User: Which surface of its target, a non-specific serine/threonine protein kinase from Magnoliopsida, does this 76-residue minibinder cover?

Target: MGASGVSFPGASEMPPALPDILPSRGLHSLAPRQPRWEQGPVAAAAAGNRADTCISEIGDASIAGMCFCPVIQTATSDFSKENLLGEGGFGHVYKGQLNGGQLIAAKLRKEASFEGYTEFFTEMQVFRFARHRNIVGLLGYCCEETHNILVYEYICNNSLEWHLFDQSANLLEWNKRHASAIGIAKGMRFLHEECRAGPIIHLDLQPSNVLLTHDFVPMLGDFGFAKWKACKVSSETMILGPSGYLAPEHAEHGIASVKTDVFAFGILLFQLISGRKVLEEHGRWCTHILQWAEPLVETLALNILVDDRVKDTHDSYGLYHLAKAAYLCVRTNPEQRPSMGEVVRLIEVENENIQDLSQLFIPHFTN

Starting binder: MSDEPPLVYRLPIAEYPERAESFEQNPMDFYWFLLSFLLRDERFKRLQARRGPGRLYGVSPRRDGDDLVFVVRPAR

In silico complex, binder last:
């Protein structure tokens, strides 16, 4: 691990203030601790997603510090095409292996652009403060004049998007969909409510930015667009997000807050429940998943809402809780949306009282 | 560099009367209609491919007689 204490002259907690010139220390100055411990995930190969990463824990403490670029160049065979895992928003991601066998994912920033530079340092600053079971772990970074690299533990089991929608993927079973919802919600709760430097607003929550470990533990990633407080990100025009997760106040007024993440989480919940893409083609235009899903929740037609492929294996209690949470998360008024902490409490209930669903009714659905 | 010219589109409103009404009355339905058009447009596909995933776009719609005119530009 590099000398983390010298890497950010003038750095404050918000926003990142990063040097133009790298400190010279790298990861080789610390003896690497092999991830020999069974308590952390061990990466296996998963390809095809631009943001795929794997995480494993380094022995004493996960320390995100300055690393030595030649170590990463060697680990990735000089960013060879054979090791290319995908292309992210600000750069290419390569699989690598450190001396001692640890697998890594190295995200190399695209050629200089102000946007790419800003996104790189935003993501690096998030990972200085955001360490959680459900958040991708950063092992280190390299800041040289011509190369900016973020180094992650390799996360091997592809993205949630791949598991939901790729035809080569095995069916994502109901219990794994429910567990994914809980894990993602816990990661978001940490960012919004528990992170020391937070709240941190992700602003790009969607299934492609959630990676799964070999045990199907969800790991949030891709923090290049994150913000540390509610803000107006645009004032002039309507904002169009091509993925379809943009909250109404963001699209209409350019306002980003933790509640915009809650809205995106609600969309993601509808996808977990239904197995549907956010935008589905219908003749000359697309139908958005909310146009389809909201009436079904309002009439309690949950048997229609749930993905046909898991109808025989889902539990009605879990389905009701996820549907209720999704519906509350997508309220047009951001102040009516629950916090992520409230969402976790709603969906993480152990169902030992299946026969009594009356305690879980949402009265406003009937009124 | 990010000095790309904005994309300009002109759509006859008469061909989309139900959607034309929604852009004044229901902005989110309008945004999703615009996505339907843009995701099939080769100019927008190329812009999207160059910028990568997760990027946002500013849209400046206006009515010009019998047409919907809108300009799409990188927002962030």
């Amino acid at each position: 691990m590099g000398a983390s204490g010298v890497s950010f002259p003038g750095a404050s907690e918000m926003p990142p203030a990063l040097p133009d010139i790298l400190p010279s220390r790298g990861l080789h100055s610390l003896a690497p601790r092999q991830p020999r411990w069974e308590q952390g995930p061990v990466a296996a190969a998963a390809a095809g997603n631009r943001a795929d990463t794997c995480i494993s824990e380094i022995g004493d403490a996960s320390i995100a510090g300055m690393c030595f670029c030649p170590v990463i160049q060697t680990a990735t065979s000089d960013f060879s095409k054979e090791n290319l895992l995908g292309e992210g928003g600000f750069g290419h991601v390569y699989k690598g292996q450190l001396n001692g066998g640890q697998l890594i994912a190295a995200k190399l920033r695209k050629e200089a652009s102000f946007e790419g530079y800003t996104e790189f340092f935003t993501e690096m600053q998030v990972f200085r403060f955001a360490r959680h079971r459900n958040i991708v772990g950063l092992l280190g970074y390299c800041c040289e004049e011509t190369h900016n690299i973020l180094v992650y533990e390799y996360i091997c089991n592809n993205s949630l998007e791949w598991h939901l929608f790729d035809q080569s993927a095995n069916l994502l079973e109901w219990n794994k969909r429910h567990a994914s919802a809980i894990g993602i919600a816990k990661g978001m709760r940490f960012l919004h409510e528990e992170c020391r430097a937070g709240p941190i607003i992700h602003l790009d929550l969607q299934p492609s930015n959630v990676l799964l470990t070999h045990d199907f533990v969800p790991m949030l990633g891709d923090f290049g667009f994150a913000k540390w407080k509610a803000c107006k990100v645009s004032s002039e025009t309507m904002i169009l997000g091509p993925s379809g997760y943009l909250a109404p106040e963001h699209a209409e007024h350019g306002i980003a807050s933790v509640k915009t993440d809650v809205f995106a989480f609600g969309i993601l919940l509808f996808q977990l429940i239904s197995g549907r893409k956010v935008l589905e083609e219908h003749g000359r235009w697309c139908t958005h998943i909310l146009q389809w899903a909201e009436p079904l929740v309002e009439t309690l037609a949950l048997n229609i809402l749930v993905d046909d492929r898991v109808k025989d294996t889902h539990d009605s209690y879990g389905l009701y809780h996820l549907a209720k949470a999704a519906y509350l998360c997508v309220r047009t008024n951001p102040e009516q949306r629950p916090s992520m902490g409230e969402v976790v409490r709603l969906i993480e209930v152990e169902n030992e009282n299946i026969q009594d669903l009356s305690q879980l009714f949402i009265p406003h659905f009937t009124n | 560099m990010s000095d790309e010219p904005p994309l300009v589109y002109r759509l006859p409103i008469a061909e989309y009367p139900e959607r034309a009404e929604s852009f004044e009355q229901n902005p989110m339905d309008f945004y999703w209609f615009l996505l339907s058009f843009l995701l099939r447009d080769e100019r927008f596909k190329r812009l999207q491919a160059r910028r990568g995933p997760g990027r946002l776009y500013g849209v400046s719609p206006r009515r010009d007689g019998d047409d919907l005119v809108f300009v799409v530009r990188p927002a962030r």

Expert: It covers the target's M238–L240 strand and nearby P242, extending to W285 and H288 in one direction and acidic E115 and E119 in another. All structures and binding effects here are computed rather than measured, and may be mistaken.

User: The first trial is R76V. The binder's terminal arginine rests against target F225. Is predicted binding stronger or weaker?

Expert: Far weaker. The variant cannot be placed reliably on the target, so there are no new contacts to explain the drop.

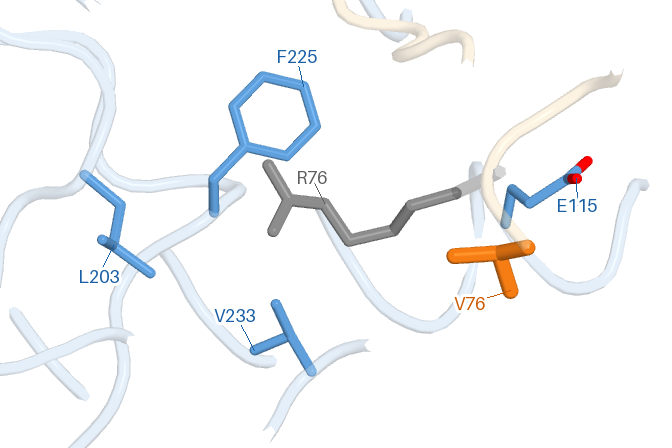
R76V overlaid on the earlier pose, with the old side chain gray, the new one orange, and target residues including E115 and F225 blue. The close-ups each come from a single predicted structure, whose polar contacts are dashed; the text counts only contacts that most of the models share.

User: Binder L35, in the second helix, nestles among target L240, P242 and L279. What does L35I do to complex formation?

Expert: It is predicted to be strongly disfavoured, and no dependable binding arrangement emerges. Isoleucine is also hydrophobic, but branching next to the backbone probably suits this helix and patch poorly.

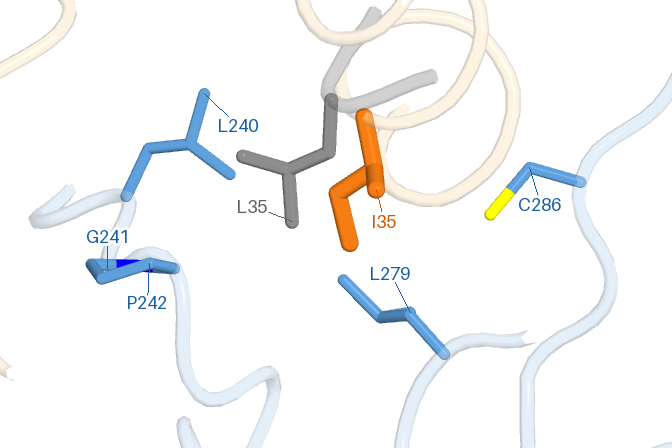
L35I beside target L240, P242 and L279.

User: On that helix, Y31 contacts target M238 and A251. Tell me whether Y31K affects binding.

Expert: It seems to: predicted binding weakens, and the binder's position becomes uncertain. A flexible, charged lysine is likely a poor substitute for a ring against these nonpolar residues.

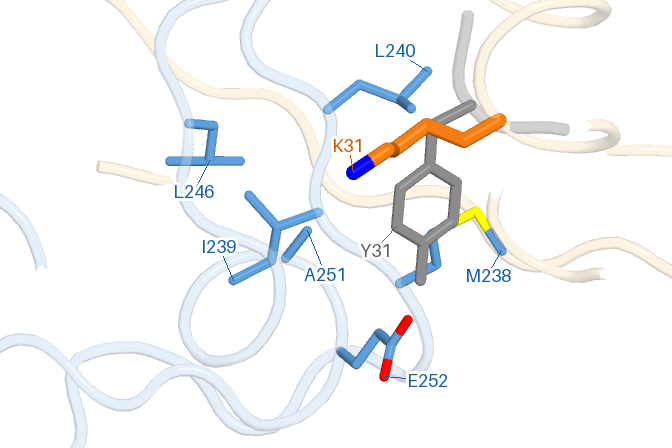
Y31K near target M238, L240 and A251.

User: Binder loop residue R55 lies against target E115 and F225 and forms a salt bridge with E119. What is the expected effect of R55P?

Expert: It is expected to diminish binding greatly, leaving no trustworthy placement. Proline removes the positive charge and restricts the backbone, and either could be responsible.

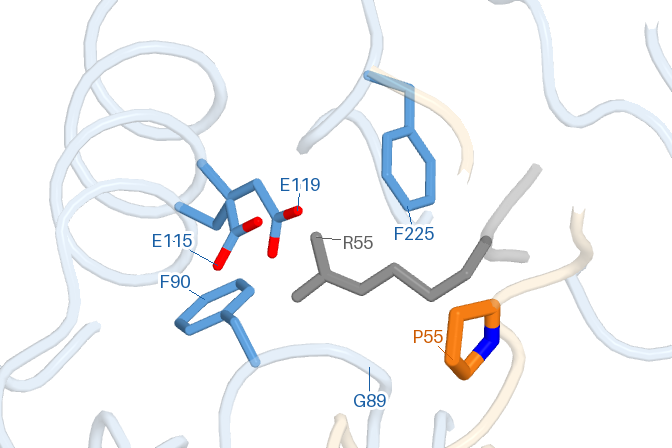
R55P overlaid on the earlier pose, with target E115, E119 and F225.

User: Back at the leucine touching target L240, P242 and L279, is binding stronger or weaker with L35W?

Expert: Weaker, in the prediction. Tryptophan keeps target L240 and P242 and adds G241, but misses L279. Binder W32 also loses target Q291, and binder Y57 loses P242, suggesting that the bulky ring displaces its neighbours. The starting binder remains the best design so far.

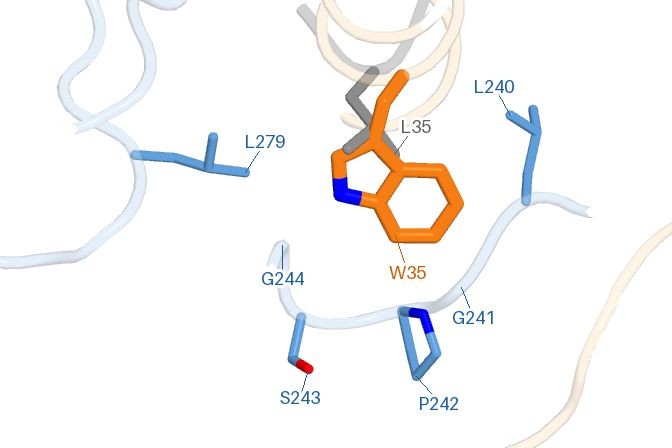
L35W with target L240, G241, P242 and L279.

User: G58, in the binder's second strand, grazes target T237, M238 and I239. Predict the outcome of G58A.

Expert: Complex formation is predicted to be favoured, and the edit is kept. Alanine touches the same residues just as lightly. Elsewhere, target M238 trades binder F30 for V59, and target E252 trades binder P27 for F23. Replacing flexible glycine may steady the strand that pairs with the target's, though the contacts cannot show that.

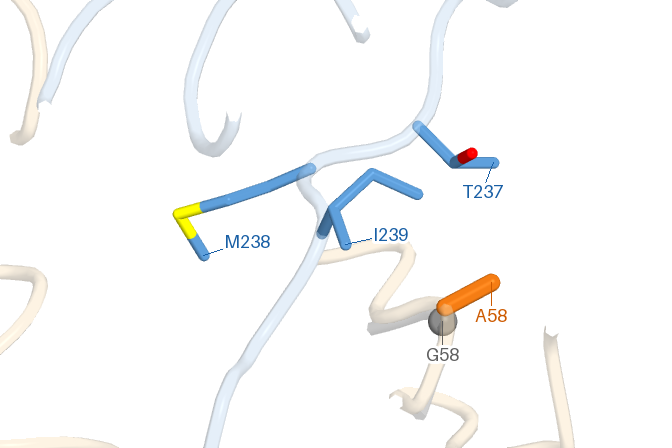
G58A alongside target T237, M238 and I239.

User: Further along that binder strand, S60 brushes target T237. Does adding S60N affect binding?

Expert: It doesn't appear to in the prediction, so serine stays. Asparagine makes the same faint contact, while binder S36 slips off target W285. Both polar side chains are probably too peripheral to matter much.

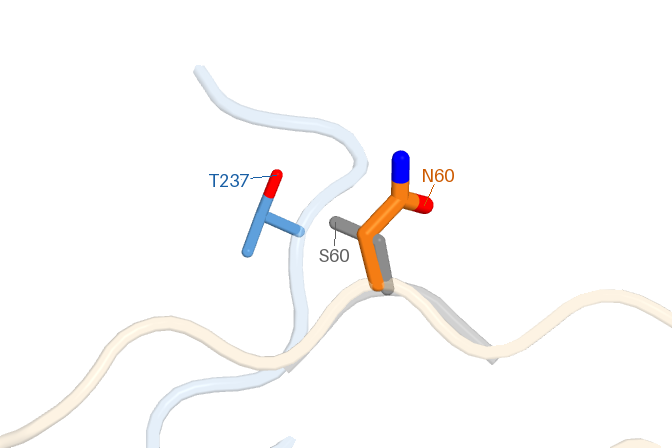
S60N next to target T237.

User: In the best design so far, binder R76 has no consistent partner on the target. What should I expect from R76M?

Expert: Essentially no effect on predicted binding, and it is not kept. Methionine finds no partner either. Binder Y16 gains packing against target R284 and W285, while binder F23 loses target M238 and E252, shifts that may offset each other.

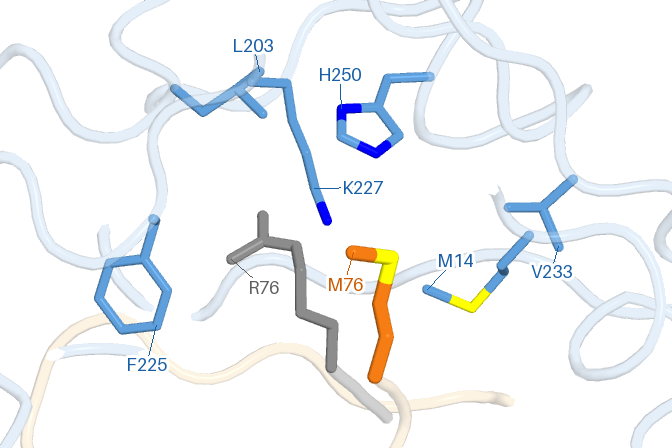
R76M with target L203, F225 and V233.

User: R73, in the binder's third strand, also lacks a lasting target contact. Is R73Y stronger or weaker?

Expert: Neither; predicted binding is about equal, so arginine remains. Tyrosine only skims target T237, presumably burying too little surface to help.

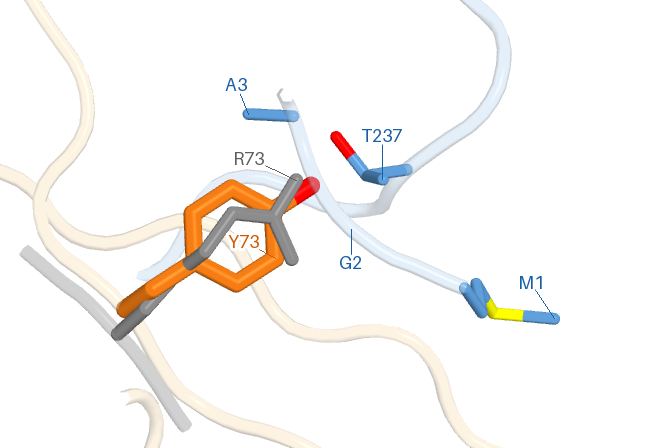
R73Y near target M1, G2, A3 and T237.

User: Binder W32, in the second helix, leans on target H288 and Q291. How does W32Y affect complex formation?

Expert: It is predicted to be favoured, so W32Y joins G58A. Tyrosine keeps both partners. Binder P27, F30 and Q48 regain target E252, M238 and P242, respectively, while binder F23 loses E252 and V59 loses its packing against M238. The smaller ring may let the helix settle more comfortably.

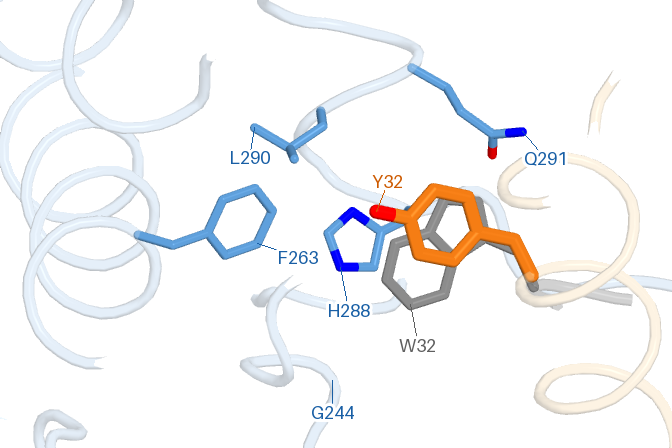
W32Y against target H288, L290 and Q291.

User: With those edits in place, binder R76 still has no regular target contact. Does R76H change binding?

Expert: Apparently not: the prediction is about the same, and the edit is dropped. Histidine just reaches target E115. The terminus looks tolerant here, although valine fares badly in the starting binder, where R76 touches target F225. Either the side chain or the background could account for that difference.

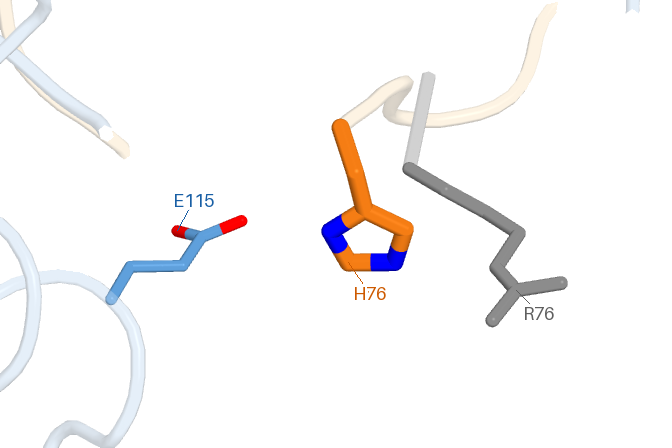
R76H beside target E115.

User: Binder loop residue L56 sits against target I239. What is the expected effect of L56Y?

Expert: It is expected to diminish binding, so leucine stays. Tyrosine retains target I239, adds G241, P242, L246 and H250, and hydrogen-bonds to the L203 backbone. However, binder F30 loses target M238, and binder S36 loses target W285 and its hydrogen bond to C286. Fitting the ring may pull the second helix out of position, outweighing the added contacts.

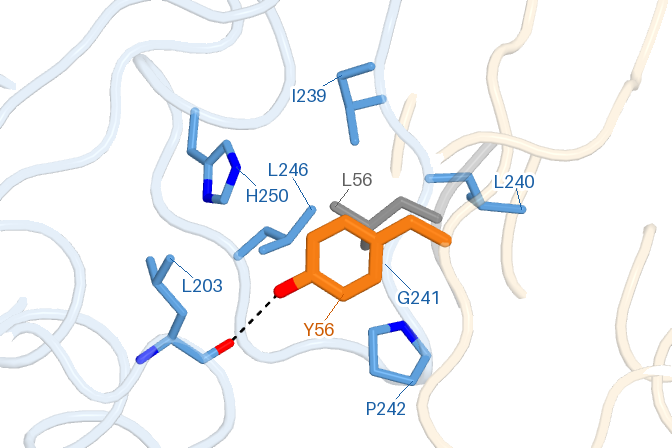
L56Y among target L203, I239, L246 and H250.

User: On that helix, S36 touches target W285 and C286 and hydrogen-bonds to the C286 backbone. Is binding stronger or weaker with S36K?

Expert: It is predicted to be far weaker, and the edit is discarded. Lysine preserves both interactions with C286, but neither it nor binder F33 now packs against target W285. The long, charged chain probably crowds a spot where serine lets the helix approach that ring.

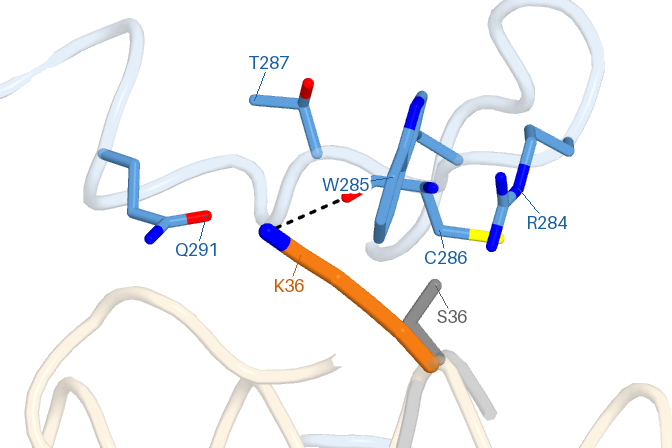
S36K with target R284, W285 and C286.

User: R19, in the binder's first helix, makes no persistent target contact. Predict the outcome of R19M.

Expert: Complex formation is predicted to be favoured, and the edit is carried forward. Methionine settles against target W285, and its flexible, nonpolar chain plausibly suits that aromatic surface. Binder E15 also gains a backbone hydrogen bond to target R284, while binder M28 and L34 pick up target E252 and L240, respectively.

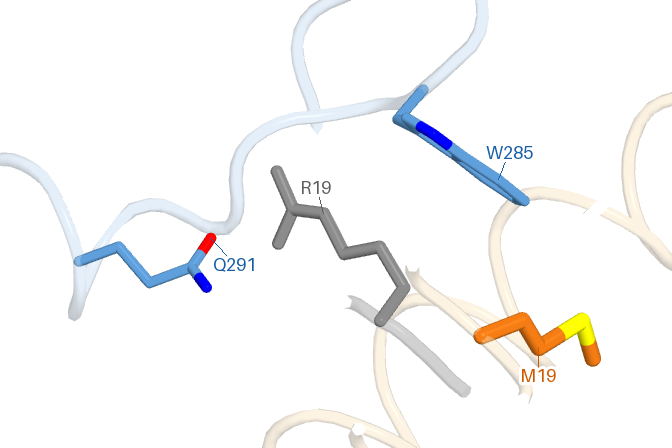
R19M near target W285 and Q291.

User: Which design ranks highest overall?

Expert: G58A/W32Y/R19M, which is predicted to bind far better than the start and has a confidently modelled interface.

Final binder: MSDEPPLVYRLPIAEYPEMAESFEQNPMDFYYFLLSFLLRDERFKRLQARRGPGRLYAVSPRRDGDDLVFVVRPAR

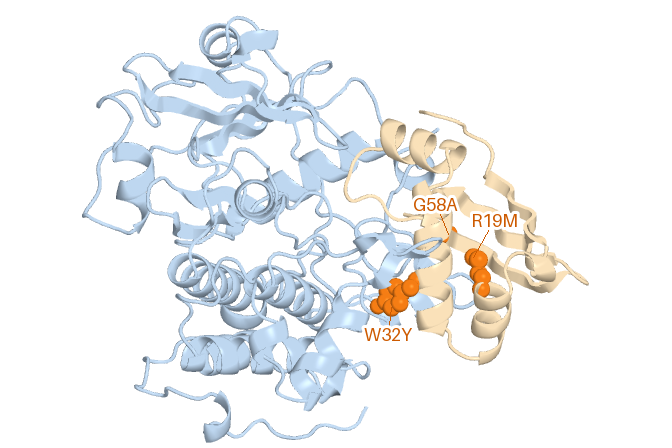
The final complex, with the target pale blue, the binder pale orange, and the G58A/W32Y/R19M side chains as orange spheres.

User: What does this target want from a binder?

Expert: The predictions favour strand pairing supported by well-fitted hydrophobic side chains. Binder Y57 and V59 form backbone hydrogen bonds with target L240 and M238, with alanine preferred over glycine between them. Around that target strand and P242, the binder does best with an aromatic at 31 and leucines at 35 and 56.

Near target W285 and H288, the predictions favour nonpolar methionine at binder position 19, tyrosine over tryptophan at 32 and a small serine at 36, with binder R40 hydrogen-bonding to the target backbone. Target E115 and E119 are matched by positive charge from binder R55, assisted at E115 by R51.

The edits tried at binder positions 60, 73 and 76 bring no predicted gain, and R76V is costly in the starting design. The predictions also argue against lysine at 31 or 36, proline at 55, isoleucine or tryptophan at 35, and tyrosine at 56, even though that ring touches more of the target.